Shaping a minibinder against a Bacillales O-methyltransferase

The surface covered by the binder on this Bacillales O-methyltransferase comprised an extended stretch of strand and loop, together with one side of a nearby helix. It offered exposed backbone, hydrophobic side chains and several acidic groups. All structures and outcomes here were computed, and none was measured in a laboratory.

Target sequence: MRLEDMPLARQIDHVFRQLEPELTDAVAGTVTIQIRNNMIGKYGVRHHPIECINGRFLENERGLTVQQVNEFRRMAVESLRMKRNWTHGEILFDFAVRRNREWTASVQYESNYNTANWMFRYQPKPSESSNQLA

Starting binder, 65 residues: MSEEIEEEIEEIEEKDGYKYIPLKLSIGNKSTPLLFRFPKGEPIPEETIKSIIKYGFKFFKKSIQ

The binder met this surface mainly through its fourth strand and its helix. Each variant was made from the working design, the best so far, and its changes were kept only if predicted binding improved.

The change F59W enlarged a binder helix residue that rested on target H47. The result was likely a poorer binder than the working design. No reliable complex emerged, but tryptophan may have been too bulky for the site.

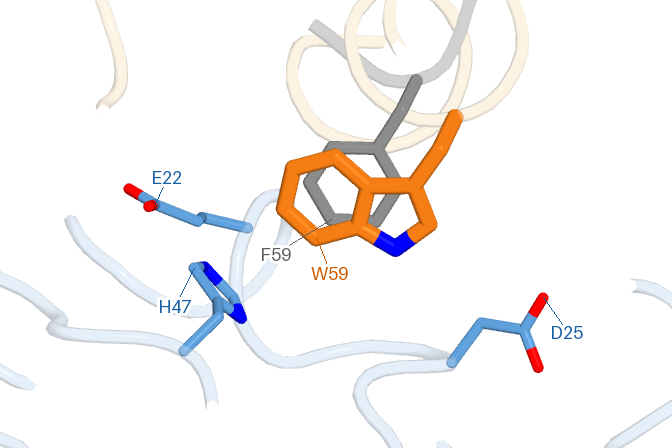
F59W, with the old side chain in gray, the new one in orange and target E22, D25 and H47 in blue. These views use one predicted model apiece and draw its polar contacts as dashes; the description keeps to bonds found in a majority of the models.

F38M replaced a binder strand residue touching target C52, while K62H replaced a helix lysine salt-bridged to target D25. This variant was predicted to bind less strongly than the working design. Its placement was uncertain. Histidine, shorter and mostly uncharged, would probably weaken the salt bridge, though either change could have been responsible.

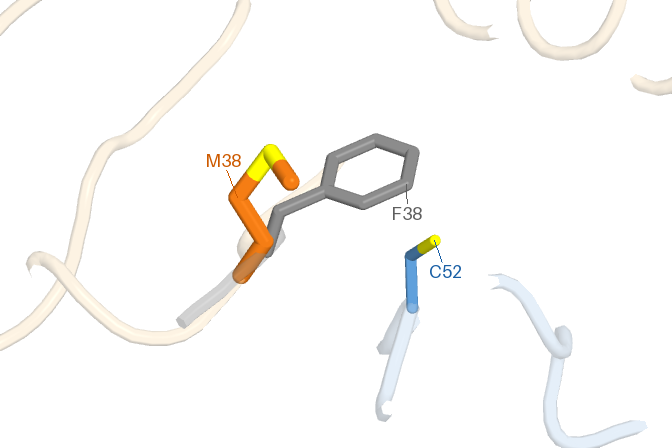
F38M beside target C52.

F36I altered a binder strand residue lying against target I50 and C52, and S63I altered a helix residue touching target E22. Predicted binding was worse than that of the working design. The contacts were unclear, and the loss of an aromatic ring could not be separated from possible crowding near E22.

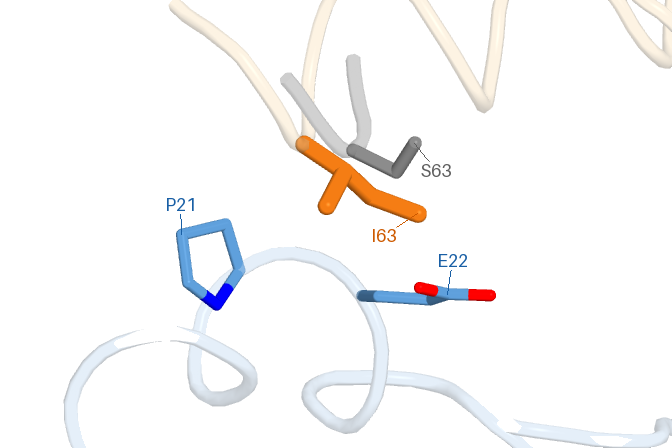
S63I near target P21 and E22, overlaid on the earlier design's pose.

F36W put a larger ring at the binder position that contacted target I50 and C52. As modelled, the variant engaged the target less strongly than the working design did. Its contacts were unresolved, but an aromatic ring apparently did not guarantee a fit.

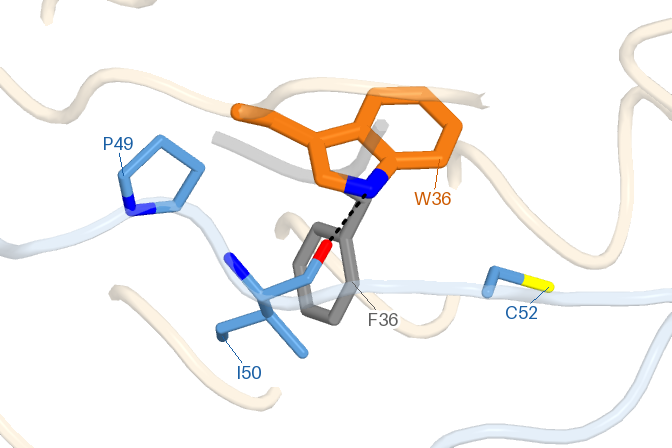
F36W beside target P49, I50 and C52.

R37Y and S63M came together. Binder R37, in the strand, touched target P49, paired with the backbone of I50 and C52, and formed a salt bridge with E51; binder S63 touched target E22. The pair was predicted to make a poorer binder than the working design. No trustworthy pose showed whether lost charge or added bulk mattered more.

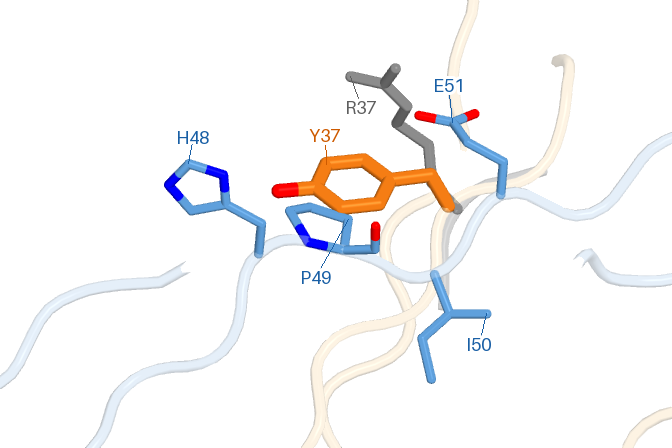
R37Y near target H48, P49, I50 and E51, overlaid on the earlier design's pose.

Y20N changed a residue of the binder's third strand that lay on target P49, and L34K changed one in its fourth strand that lay on target H47. In the prediction, this variant seemed to bind less strongly than the working design. It could not be placed reliably. Both new side chains were more polar, so either may have cost hydrophobic packing.

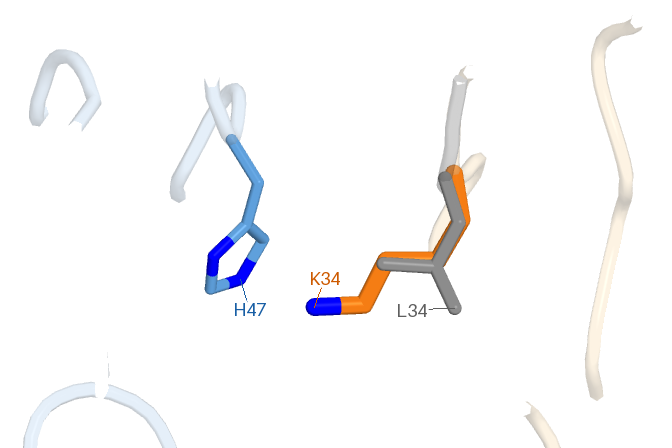
L34K near target H47, overlaid on the earlier design's pose.

R37Y was then made alone, at the binder residue salt-bridged to target E51. Computed binding was worse than that of the working design. Although the pose was uncertain, this change sufficed for a setback, plausibly because tyrosine cannot form the salt bridge.

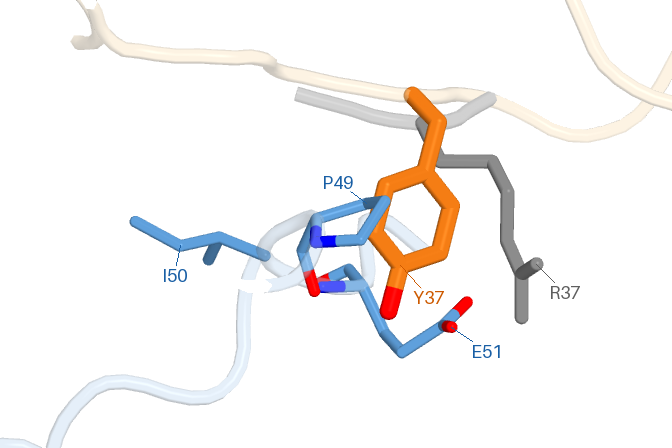
R37Y near target P49, I50 and E51, overlaid on the earlier design's pose.

S63A removed the hydroxyl from the binder helix residue touching target E22. The variant was predicted to engage the target more strongly than the working design did, and it became the new working design. Alanine still touched E22, so the contacts did not explain the gain. It favors helices more than serine does and may have steadied the helix end without adding bulk.

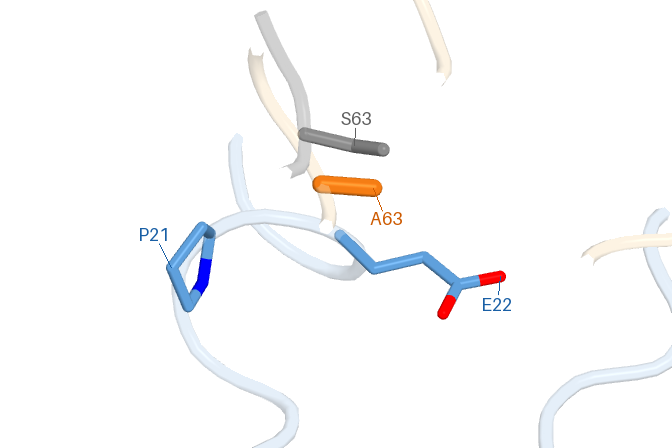
S63A beside target P21 and E22.

F36H changed the binder ring that now lay against target I50, C52 and F57. The prediction was for a far poorer binder than the working design, with no well-defined complex. A smaller, polar ring probably suited this hydrophobic patch badly. Taken with the tryptophan variant, this suggested that both size and hydrophobicity mattered here.

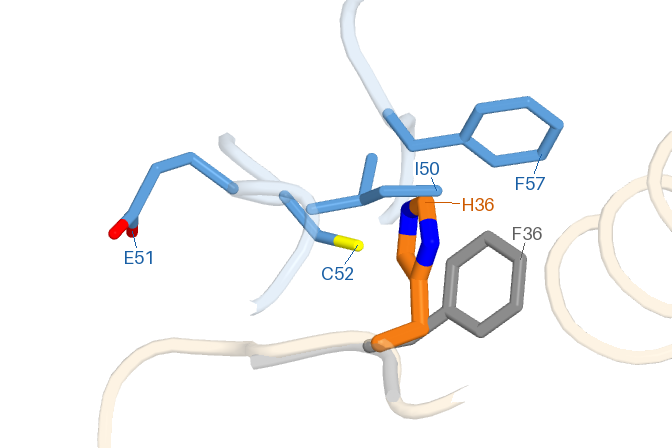
F36H near target I50, E51, C52 and F57, overlaid on the earlier design's pose.

A63Q lengthened the binder side chain resting on target E22. This variant was expected to bind less strongly than the working design. Glutamine kept the contact, which left the cause open, but the result fitted a preference for a small, nonpolar residue.

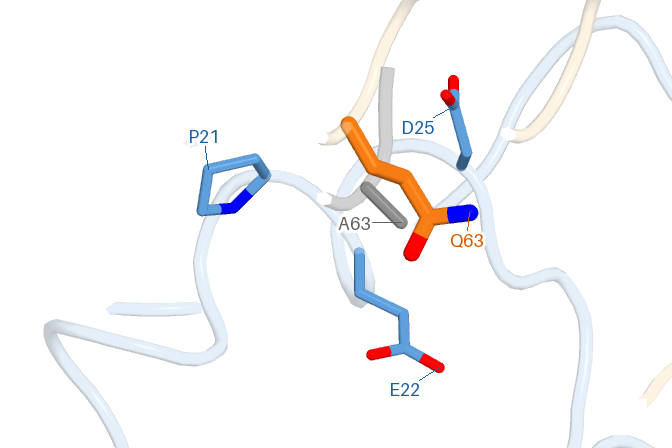
A63Q beside target P21, E22 and D25.

R37H replaced the binder arginine that paired with the backbone of target I50 and C52 and bridged to E51. Predicted binding was far worse than that of the working design, and the contacts could not be established. Like tyrosine, histidine lacks a long, reliably positive side chain, which again pointed to the salt bridge.

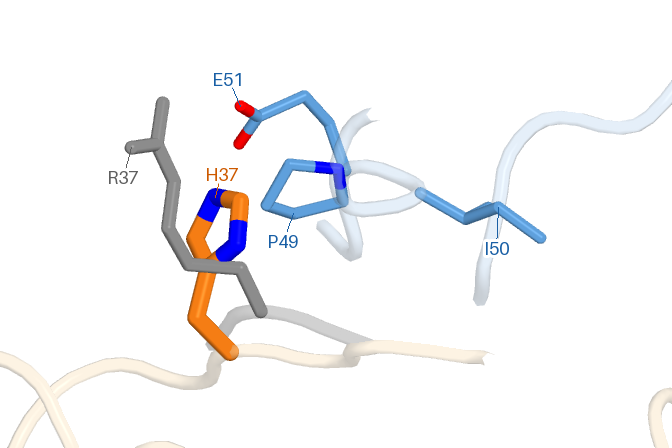
R37H near target P49, I50 and E51, overlaid on the earlier design's pose.

F38Y added a hydroxyl to the binder ring then touching target C52 and G55. Alongside it, E42D shortened a binder loop residue that lay against target N54 and hydrogen-bonded to its backbone. As modelled, the variant engaged the target less strongly than the working design did. Its placement was doubtful, and either a poorly accommodated hydroxyl or the shorter reach could have been the cause.

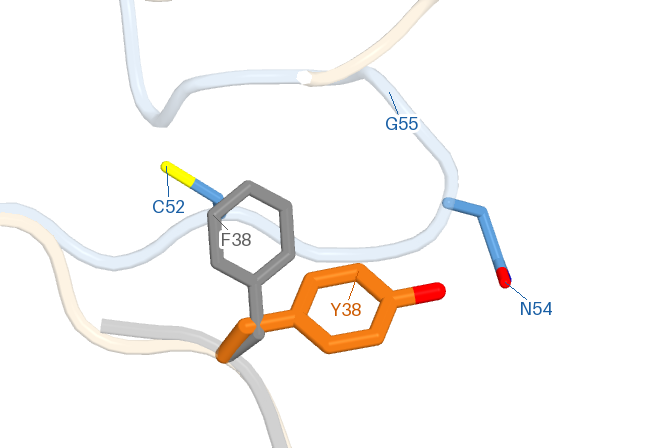
F38Y beside target C52, N54 and G55.

K30R and P33E altered the early part of the binder's fourth strand, where K30 had no consistent partner and P33 only grazed target V45 and H47. The result was predicted to be a far better binder than the working design, and both changes were carried forward.

Binder R30 lay against target L19 and Y43, hydrogen-bonded to the backbone of Q18 and formed a salt bridge with E22. Binder E33 paired with the backbone of target V45 and H47 and rested on R46. Elsewhere, binder S31 gained backbone pairing with target V45, and binder F59 reached target D25. Proline has no amide hydrogen to donate, so replacing it probably let the strand pairing extend, while arginine may have anchored the strand to the target helix. Neither change was tried alone, so the credit could not be divided.

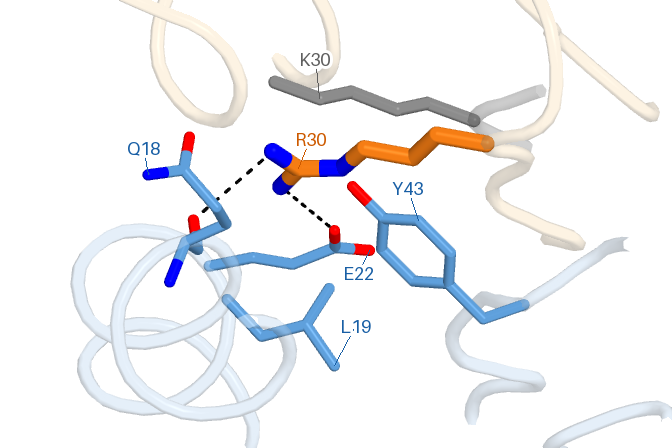
K30R among target Q18, L19, E22 and Y43, with the old binder overlaid on the new pose.

L34F and F38L exchanged side chains between two binder strand positions that touched target H47 and C52, respectively. The variant was predicted to bind about as strongly as the working design and was not kept. Binder F34 touched target H47 and I50, L38 still touched C52, and R37 gained packing against E51. However, binder E42 lost its hydrogen bond to target N54, and binder T48 lost contact with target G55. Gains and losses may have cancelled.

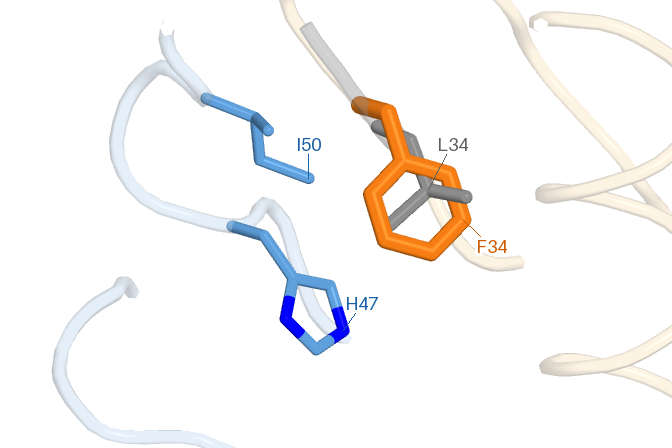
L34F beside target H47 and I50.

S51K lengthened a binder helix residue touching target F57. Computed binding was on par with that of the working design, which stayed as it was. Lysine still touched F57, perhaps through the nonpolar part of its chain. Binder E42 gained a hydrogen bond to the backbone of target G55, while binder T48 lost contact with that residue.

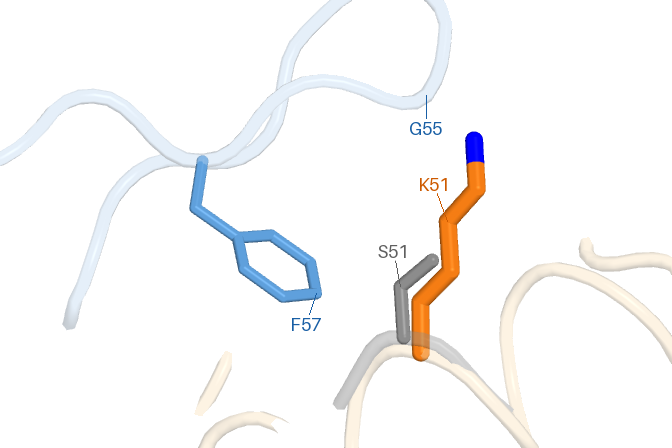
S51K beside target G55 and F57.

L35Q changed a binder strand residue that rested on target P49 and paired with the backbone of I50. In the prediction, the variant engaged the target about as strongly as the working design did, and it was not kept. Glutamine preserved both contacts, and binder Y20 gained a contact with target P49. This position may have contributed mainly through its backbone.

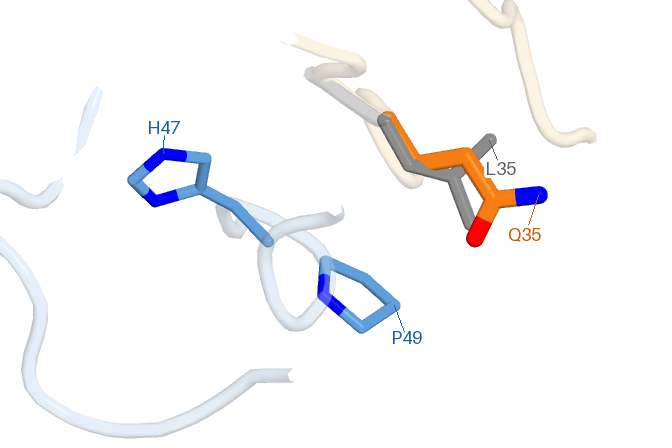
L35Q beside target H47 and P49.

The best design overall carried K30R, P33E and S63A. It was predicted to bind far better than the starting binder, and its interface was modelled with confidence.

Final binder: MSEEIEEEIEEIEEKDGYKYIPLKLSIGNRSTELLFRFPKGEPIPEETIKSIIKYGFKFFKKAIQ

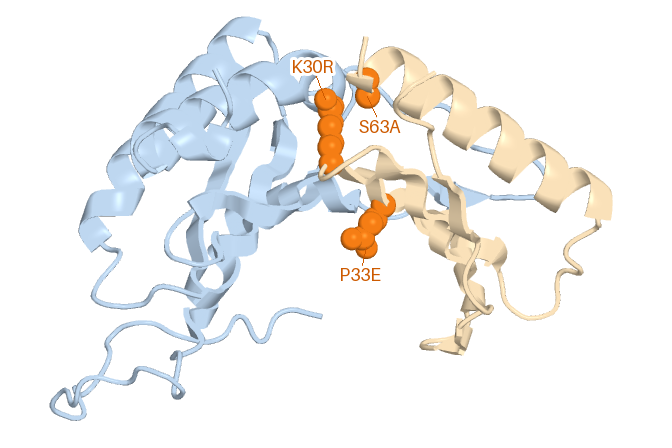
The final complex, with the target in pale blue, the binder in pale orange and the side chains that differ from the start as orange spheres.

Against this target, the predictions favored a long run of backbone pairing, in which binder positions 29, 31, 33, 35 and 37 followed the target from Y43 to C52, with no proline at 33. They favored positive side chains opposite the target's acids: binder R30 at E22, R37 at E51 and K62 at D25, although only position 37 was varied alone. Hydrophobic packing centered on target I50, C52 and F57, covered by binder F36, F38, I52 and Y55, while binder L34 and F59 covered target H47.

The predictions also favored phenylalanine at binder positions 36 and 59 and a small alanine at 63. They tolerated glutamine at 35, lysine at 51 and a joint exchange of hydrophobic residues at 34 and 38. They disfavored tryptophan at 36 or 59, histidine at 36, tyrosine or histidine at 37, and longer side chains at 63.